Substitutions at the interface between an antibody Fv and an Mrr-like N-terminal domain

The surface covered here is a mixed one: helices carrying aromatic, hydrophobic and lysine side chains, bordered by loops and a strand that offer polar groups and acidic charges. It belongs to the Mrr-like N-terminal domain of a restriction system protein from Cylindrospermopsis raciborskii, and the binder is an antibody Fv. Every structure and every outcome described below is computed; none has been measured.

Target sequence: MPIPDYQSLMLPVLQSAAQGEVKLGDVVTSLAKTLALTDEEVAQLFLSGRQNVFANRVSWAKFGLNKAELIESTRHGYLMLP
Starting Fv, heavy then light chain: VH: QVQLVQSGAEVKKPGSSVKVSCKASGGIISNFDISWVRQAPGQGLEWMGWILPILGATNYAQKFQGRVIITADESSNTAYMELNSLKSEDTAVYYCAKEGVYDESLGIYIPTGALGIWGQGTMVTVSS VL: DIVLTQTPLSLPVSLGDQASISCRSSQSLLDSDGNTLFHWYLQKPGQSPKLLIYKVSNRASGVPDRFSGSGSGTDFTLKISRVEAEDLGVYFCSQTVNLRGYTFGAGTKLELK

Computed backbone of the complex, before any changes:
């Protein structure tokens, strides 16, 4: 199964922030479950072996949503709706 | 590897418009955050705006609001910057640039706010 | 708008010199998430700008360790420990605090005496 691309992660990440202030790491964990990622998909790394593919894509989704002012960063590693 | 290749130089008359293209390779334009930055001869860098095609969002610098239109076309993998009502002071090299930095230790691009990949620039000359 | 003031605007050097370029912001560049989205670019003659240092002190890919960035809040510095011919050009500081858009310093031209 392909890991969701960052376009498909935009809405799920936004919805996670709608629950109140959340930590990005917890968003990664909860979306892995909600989107039914297998253990292999969750553990998948880029070719370098040093970065988790799913976590990286969630990070890019968060960055784009913040840039569009659809969420805000409240403190290091946390996000919520504005 | 991501590259941005821009359209060729243009000579324009005052009052006309210019549309500069920025074709991406090594990735899909809709996943890129593309800024446009210009540089008048002998001058510094001036940010014009960005597009985040994945969300259909744009942001323009106040100076260019109402004159600039930044778009992206996924089918051609190309971003565009259109500047209307040209004046002689719009004579400049126009750059497109992609946000993100290649982190060698991770082997991927990461979001940083920095403009990590630049096109080669397009000279636009506005003269009567 | 956030204004970045670079000093000096022109920096004549001999090869092998240490060089230091300052950039001062009209207001703090500390984001709401604790990041400082402040960057340095080098534009060599006839070329596009290239990212040199991101987020104050991180060298971009392929940038030699003779380049170092430092600073916080409103005051930032780029240092070159031993200037080489390939380092000549114009250095620009830049910011995008809270991802709201970019401003650039006016540039510092590093040139031979």
């Amino acid at each position: 199964m392909p890991i969701p691309d960052y376009q498909s992660l935009m809405l799920p990440v936004l919805q996670s922030a709608a629950q109140g202030e959340v930590k990005l790491g917890d968003v990664v964990t909860s979306l892995a479950k909600t989107l039914a990622l297998t253990d292999e998909e969750v553990a998948q790394l880029f070719l370098s072996g040093r970065q988790n593919v799913f976590a990286n894509r969630v990070s890019w989704a968060k960055f784009g949503l913040n840039k569009a002012e659809l969420i805000e960063s409240t403190r290091h590693g946390y996000l919520m709706l504005p | 590897q991501v590259q941005l290749v821009q359209s060729g130089a243009e000579v324009k008359k005052p009052g006309s418009s210019v549309k500069v293209s920025c074709k991406a390779s090594g990735g899909i334009i809709s996943n890129f955050d593309i800024s446009w930055v210009r540089q008048a001869p002998g001058q510094g860098l001036e940010w014009m705006g960005w597009i985040l095609p994945i969300l259909g969002a744009t942001n323009y610098a106040q100076k260019f609001q109402g004159r600039v239109i930044i778009t992206a076309d996924e089918s051609s993998n190309t971003a565009y910057m259109e500047l209307n009502s040209l004046k002689s002071e719009d004579t400049a090299v126009y750059y497109c640039a992609k946000e993100g930095v290649y982190d060698e230790s991770l082997g991927i691009y990461i979001p940083t706010g920095a403009l990590g990949i630049w096109g080669q620039g397009t000279m636009v000359t506005v003269s009567s | 708008d956030i204004v970045l003031t670079q000093t000096p605007l022109s920096l004549p050097v001999s090869l092998g010199d240490q060089a230091s370029i300052s950039c001062r912001s009209s207001q703090s560049l500390l984001d709401s998430d604790g990041n400082t989205l402040f960057h340095w670019y080098l534009q060599k003659p006839g070329q596009s700008p290239k990212l040199l240092i991101y987020k104050v002190s991180n060298r971009a890919s392929g940038v030699p360790d003779r380049f170092s960035g430092s600073g916080s809040g409103t005051d930032f510095t780029l240092k070159i420990s031993r200037v080489e011919a390939e380092d000549l050009g114009v250095y620009f500081c830049s910011q995008t605090v809270n991802l709201r858009g970019y401003t650039f310093g006016a540039g510092t031209k590093l040139e031979l005496k």

Residues are numbered sequentially along each chain as shown. The prefixes H: and L: mark the binder's heavy and light chains; residues without a prefix belong to the target.

In the starting model, CDR-H1 and CDR-H2 lie over Tyr6, Gln7, Met10, Gly64, Leu65 and Lys67, where H:Asp33 forms a salt bridge with Lys67. CDR-H3 reaches Phe46, Trp60 and Phe63. The light chain covers Phe63, Asn66, Glu69, Ser73 and His76.

The first variant combines H:Ile54 to Asn in CDR-H2, H:Pro111 to Met in CDR-H3 and L:Asp33 to Gln in CDR-L1. H:Ile54 packs against Tyr6, Gln7 and Met10, H:Pro111 against Trp60 and Phe63, and L:Asp33 sits on Ser73 with a backbone hydrogen bond to His76. The variant is expected to be a weaker binder, so the parent sequence is unchanged. Its predicted pose is too uncertain to read new contacts. Polar asparagine is probably a poor replacement for isoleucine beside Met10, but the three effects cannot be separated.

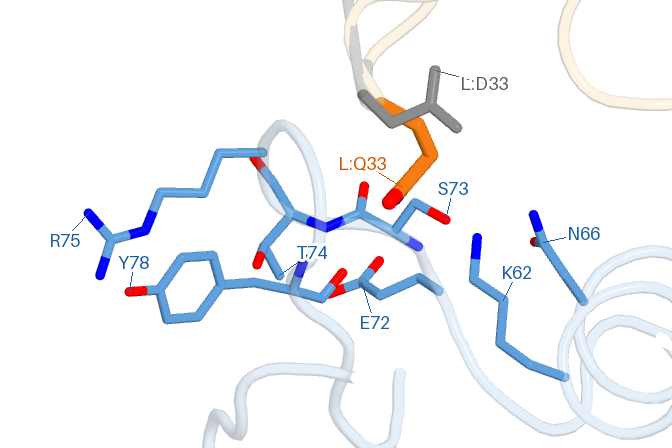
L:Asp33 to Gln, laid onto the earlier design's pose, near Lys62, Asn66, Glu72, Ser73, Thr74, Arg75 and Tyr78; old side chain gray, new one orange, target residues blue. Each close-up shows one of several predicted models, with close polar atoms joined by dashes; only those that persist from model to model count as bonds in the text.

The next variant carries a single substitution, L:Arg100 to Asn in CDR-L3. The arginine packs on Glu69 and forms a salt bridge with it. The change is predicted to be deleterious, and the parent sequence stands. No reliable placement emerges for the asparagine, but it is uncharged and cannot replace the salt bridge, which likely accounts for the loss.

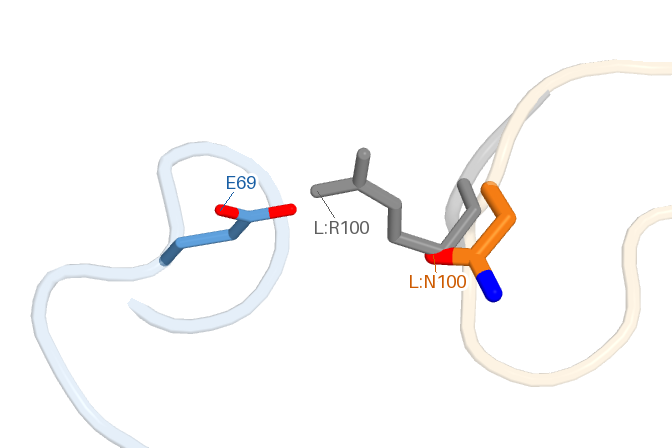
L:Arg100 to Asn, with target residue Glu69.

Four heavy-chain substitutions follow together: H:Trp50 to Glu and H:Leu55 to Ala in CDR-H2, and H:Pro111 to Leu and H:Thr112 to Met in CDR-H3. H:Trp50 lies on Lys67, H:Leu55 on Met10 and Leu65, and H:Pro111 on Trp60 and Phe63, while H:Thr112 only grazes Phe63. This variant is expected to be a weaker binder and is not carried forward. Its interface is not modelled with confidence. Alanine's small side chain may give up hydrophobic contact at position 55, though no one substitution can be blamed.

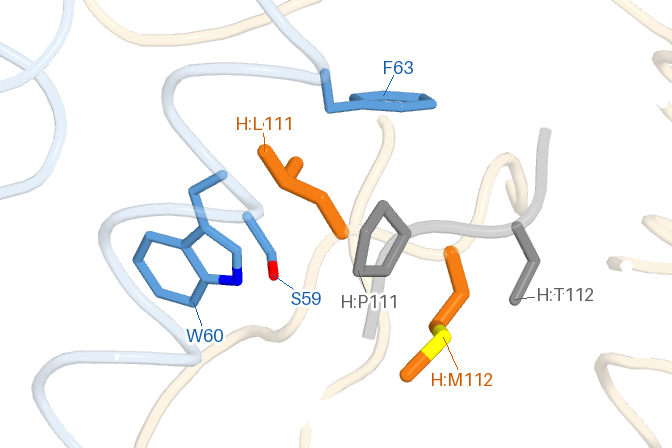
H:Pro111 to Leu and H:Thr112 to Met, with target residues Ser59, Trp60 and Phe63.

Another variant changes H:Asn31 to Glu in CDR-H1, and H:Ile110 and H:Thr112 to Gln in CDR-H3. H:Asn31 packs on Tyr6; H:Ile110 and H:Thr112 make only marginal contact, with Trp60 and Phe63 respectively. The combination is predicted to be beneficial and becomes the parent sequence. H:Gln110 now hydrogen-bonds to Asn56, a plausible gain from matching polar groups. H:Glu31 still packs on Tyr6 but brings a negative charge close to Asp5, H:Gln112 has no steady contact, and the backbone hydrogen bond from H:Ser105 to Arg50 is lost.

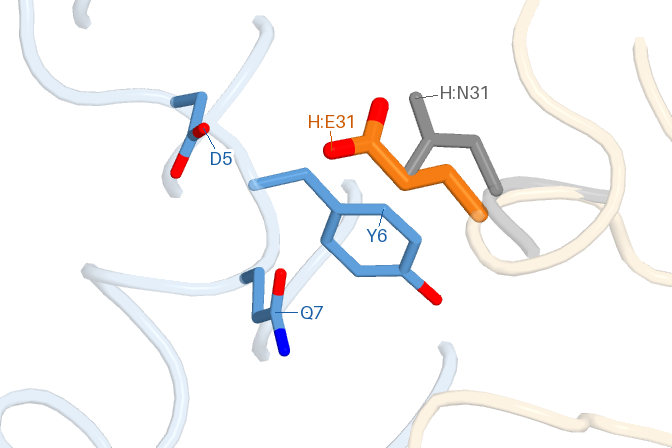
H:Asn31 to Glu, with target residues Asp5, Tyr6 and Gln7.

On this new parent, H:Leu106 to Thr and H:Ile108 to Val in CDR-H3 are joined by L:Arg100 to Asn. H:Leu106 packs on Asn52 and H:Ile108 on Asn56; L:Arg100 packs on Glu69 and hydrogen-bonds to the backbone of Asn66. The variant is expected to be a much weaker binder, and the parent sequence is kept. The model does not settle on a dependable pose. Losing the arginine's charge beside Glu69 probably contributes, as the same substitution is unfavorable alone, but the other shares remain unknown.

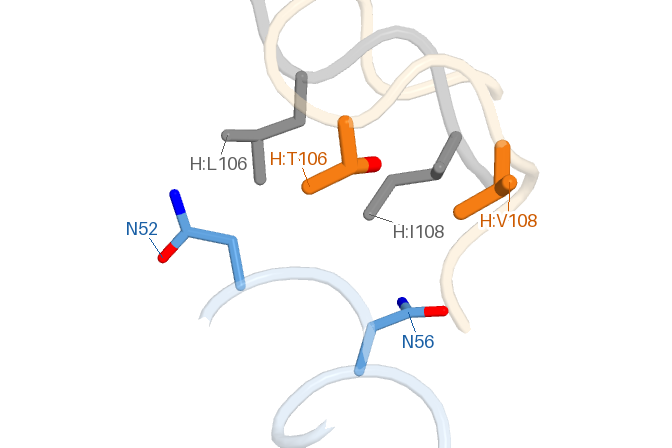
H:Leu106 to Thr and H:Ile108 to Val, laid onto the earlier design's pose, with target residues Asn52 and Asn56.

H:Leu106 to Thr is then made alone, again removing a leucine that packs on Asn52. It is predicted to be deleterious in this parent sequence, which remains in place. The new contacts cannot be assigned with confidence; threonine is smaller than leucine, so reduced packing is a reasonable inference.

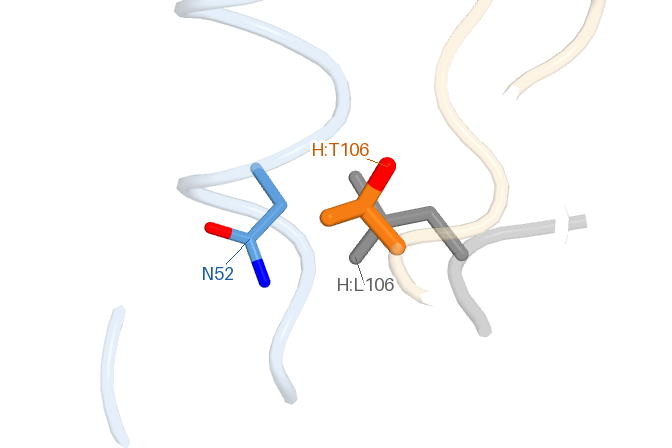
H:Leu106 to Thr, laid onto the earlier design's pose, with target residue Asn52.

The following variant joins H:Gln110 to Glu in CDR-H3 with L:Leu30 to Val in CDR-L1 and L:Thr96 to Leu and L:Val97 to Tyr in CDR-L3. H:Gln110 hydrogen-bonds to Asn56, whereas the three light-chain residues have no steady target contact. Together the substitutions are predicted to be neutral, and none is adopted. H:Glu110 keeps the bond to Asn56, the light-chain replacements still touch nothing steadily, and L:Asp33 gains a salt bridge with Lys62. The preserved polar contact fits the unchanged prediction.

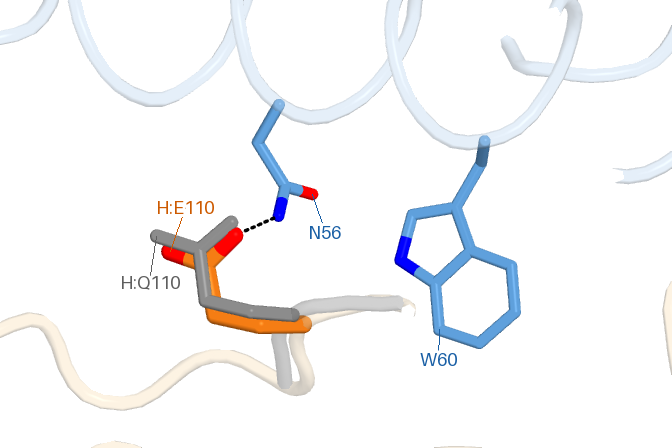
H:Gln110 to Glu, with target residues Asn56 and Trp60.

Next, H:Glu31 returns to Asn, H:Gln110 to Ile and H:Gln112 to Thr, alongside H:Ala57 to Ser in CDR-H2. H:Glu31 packs on Tyr6 near Asp5, H:Gln110 hydrogen-bonds to Asn56, H:Gln112 has no steady contact, and H:Ala57 sits at the edge of Ala68. The variant is expected to be a weaker binder, leaving the parent sequence as it was. H:Ile110 cannot make a side-chain hydrogen bond and only grazes Asn56 and Trp60, a possible cost. H:Asn31 still packs on Tyr6, and salt bridges appear from H:Glu99 to Lys67 and L:Asp33 to Lys62, so added charge pairs do not guarantee a better prediction.

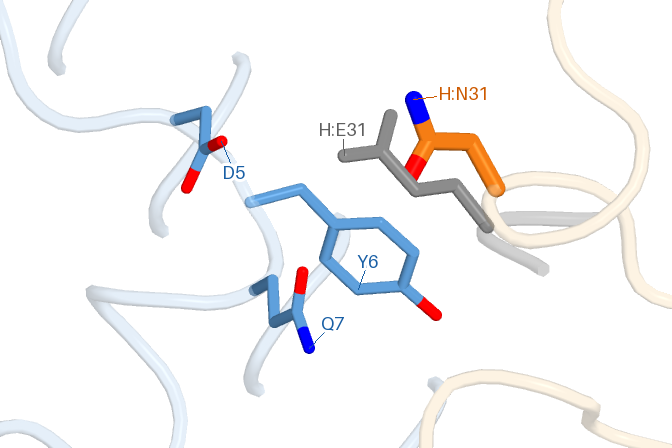
H:Glu31 to Asn, with target residues Asp5, Tyr6 and Gln7.

Four substitutions come next: H:Glu31 to Lys, H:Leu52 to Met in CDR-H2, H:Leu106 to Thr and L:Thr96 to Leu. H:Glu31 packs on Tyr6 with its charge close to Asp5, H:Leu52 packs on Gly64, H:Leu106 packs on Asn52, and L:Thr96 has no steady contact. The variant is expected to be a stronger binder, and all four enter the parent sequence. H:Lys31 forms a salt bridge with Asp5, replacing like charges with opposite ones, a likely contributor. H:Met52 packs on Gly64, Lys67 and Ala68, H:Thr106 moves to Phe46, and H:Glu99 pairs with Lys67. Since H:Thr106 is unfavorable alone in the earlier parent, its effect appears to depend on its surroundings.

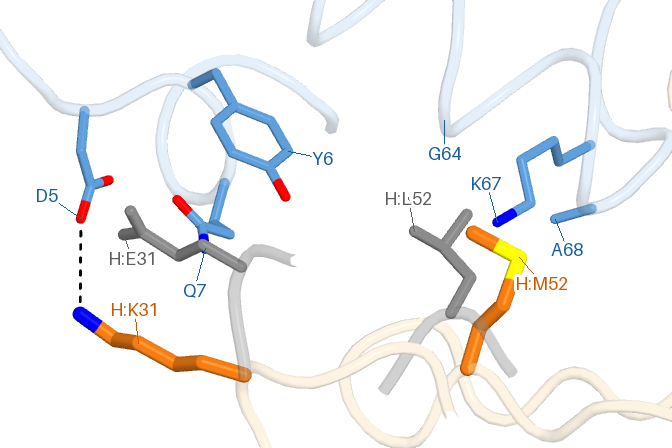
H:Leu52 to Met and H:Glu31 to Lys, with target residues Asp5, Tyr6, Gln7, Gly64, Lys67 and Ala68.

A further variant makes H:Lys31 to Tyr, H:Ile54 to Val, H:Gly113 to Asp in CDR-H3 and L:Ser32 to Gly in CDR-L1. H:Lys31 holds the salt bridge with Asp5, H:Ile54 packs on Gln7, H:Gly113 barely meets Phe63, and L:Ser32 shares a backbone hydrogen bond with His76. The set is predicted to be strongly deleterious and is left out of the parent sequence. The complex is not placed reliably. Tyrosine lacks the positive charge that pairs with Asp5, which may explain part of the drop.

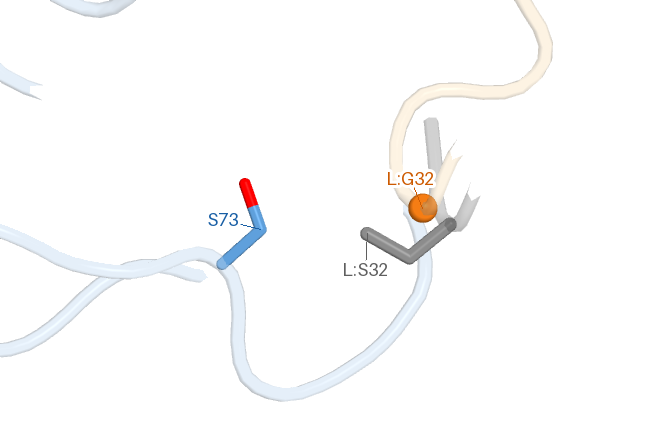
L:Ser32 to Gly, with target residue Ser73.

L:Leu29 to Val is tested alone in CDR-L1, at a residue with no steady target contact. The substitution is predicted to be beneficial and joins the parent sequence. L:Val29 does not touch the target either, but nearby L:Asp33 gains a side-chain hydrogen bond to the backbone of Gly77. An indirect effect through the loop is possible; the contacts do not establish it.

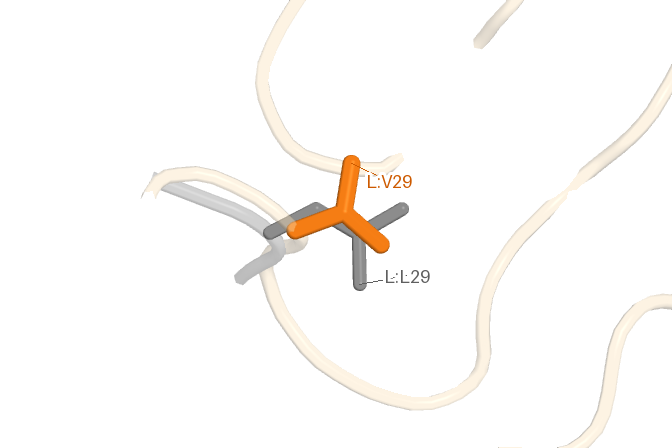
L:Leu29 to Val, with no target residue close enough to be drawn.

The next combination is H:Met52 to Ile, H:Thr106 to Tyr, H:Gln110 to Glu and L:Leu99 to Gly in CDR-L3. H:Met52 packs on Gly64, Lys67 and Ala68, H:Thr106 on Phe46, and L:Leu99 on Phe63, Asn66 and Lys67; H:Gln110 packs on Trp60 and hydrogen-bonds to it and to Asn56. This is expected to be a weaker binder, so the parent sequence holds. There are gains: H:Tyr106 hydrogen-bonds to Gln44 and the backbone of Leu45, and H:Glu110 forms a salt bridge with Arg57. H:Ile52 still packs on Lys67 and Ala68. But L:Gly99, with no side chain, only skims its former partners, a probable weakness.

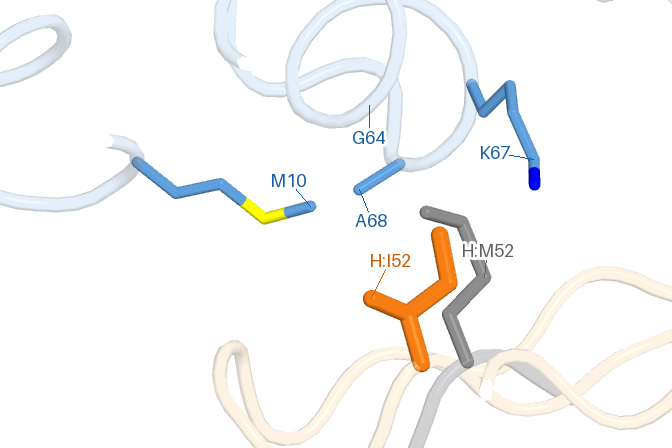
H:Met52 to Ile, with target residues Met10, Gly64, Lys67 and Ala68.

H:Ser30 to Arg in CDR-H1, H:Ile108 to Val, L:Gly34 to Arg in CDR-L1 and L:Val97 to Tyr are then combined. H:Ile108 packs on Phe46 and L:Gly34 just reaches His76, while H:Ser30 and L:Val97 have no steady contact. The variant is predicted to be beneficial, and all four substitutions are carried forward. H:Val108 remains on Phe46, and L:Arg34 packs on His76, where its larger side chain may help. H:Arg30 and L:Tyr97 still lack steady contacts, and the individual contributions are unresolved.

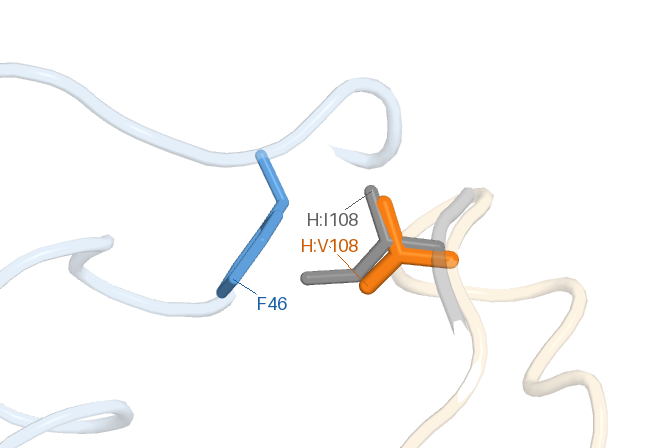
H:Ile108 to Val, with target residue Phe46.

With those changes in place, a variant introduces H:Ile54 to Lys, H:Pro111 to Ile and L:Leu37 to Arg in CDR-L1. H:Ile54 packs on Gln7, H:Pro111 on Tyr6, Trp60 and Phe63, and L:Leu37 on Phe63. It is expected to be a far weaker binder, and the parent sequence does not change. No trustworthy pose is available. Two hydrophobic side chains give way to charged ones, likely a poor exchange in these packed positions.

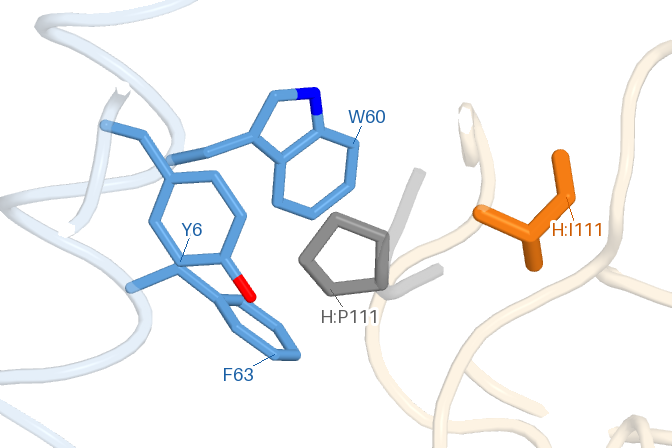
H:Pro111 to Ile, laid onto the earlier design's pose, with target residues Tyr6, Trp60 and Phe63.

Three CDR-H3 substitutions make up another variant: H:Thr106 to Ser, H:Gly107 to Asp and H:Gln112 to Arg. H:Thr106 packs on Phe46 and H:Gln112 on Trp60, while H:Gly107 has no steady contact. The group is predicted to be deleterious and is not retained. H:Ser106 stays on Phe46 and H:Asp107 touches nothing steadily, but H:Arg112 only brushes Trp60 and Phe63. The hydrogen bonds from H:Ser105 to Ser48 and H:Gln110 to Asn56 also disappear, so weaker polar contact is a plausible cause.

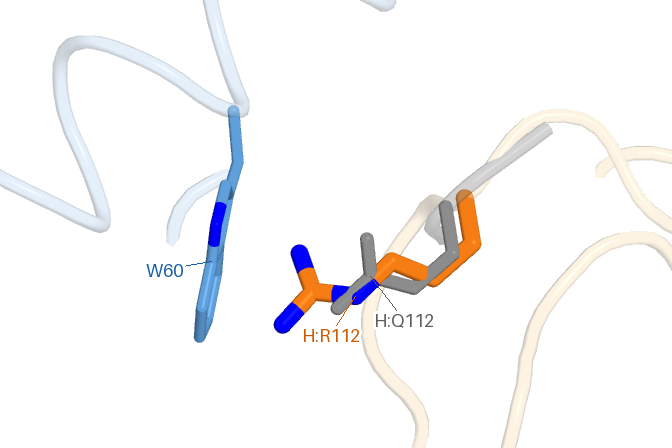
H:Gln112 to Arg, with target residue Trp60.

The best design overall is therefore the parent sequence that includes H:Arg30, H:Val108, L:Arg34 and L:Tyr97. It is expected to be a far stronger binder than the starting Fv, and its interface is modelled with confidence.

Final Fv, heavy then light chain: VH: QVQLVQSGAEVKKPGSSVKVSCKASGGIIRKFDISWVRQAPGQGLEWMGWIMPILGATNYAQKFQGRVIITADESSNTAYMELNSLKSEDTAVYYCAKEGVYDESTGVYQPQGALGIWGQGTMVTVSS VL: DIVLTQTPLSLPVSLGDQASISCRSSQSVLDSDRNTLFHWYLQKPGQSPKLLIYKVSNRASGVPDRFSGSGSGTDFTLKISRVEAEDLGVYFCSQLYNLRGYTFGAGTKLELK

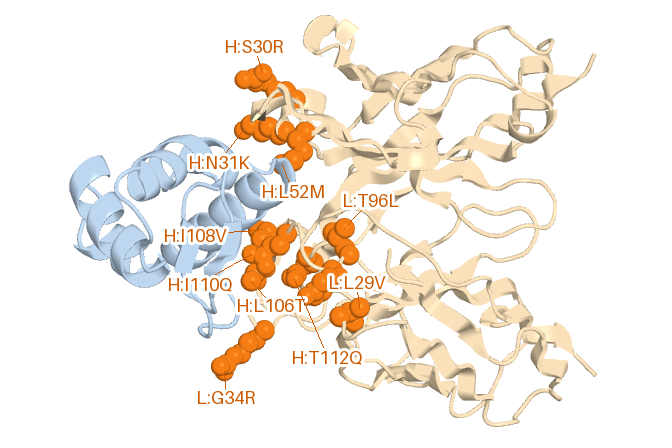
The whole final complex, with the target pale blue, the binder pale orange and the side chains that differ from the start shown as orange spheres.

For this target, the predictions favor charge matched to each site. Position H:31 suits a lysine facing Asp5, and L:100 suits an arginine beside Glu69, the latter supported by a single substitution. H:Asp33 and H:Glu99 both pair with Lys67 in the final model, although neither is varied. Hydrophobic contact is best kept at H:54, H:55, H:111, L:37 and L:99; the replacements tried there all fall in weaker combinations, so their separate costs are uncertain. H:Met52 is favored in company, and H:Gln110 offers a hydrogen bond to Asn56, with glutamate giving mixed results. Phe46 accepts valine at H:108, while threonine at H:106 depends on context. L:Val29 is favored without touching the target. What the predictions advise against is removing the charge at L:100, placing charge at H:54 or L:37, and assuming that a new contact outweighs those lost elsewhere.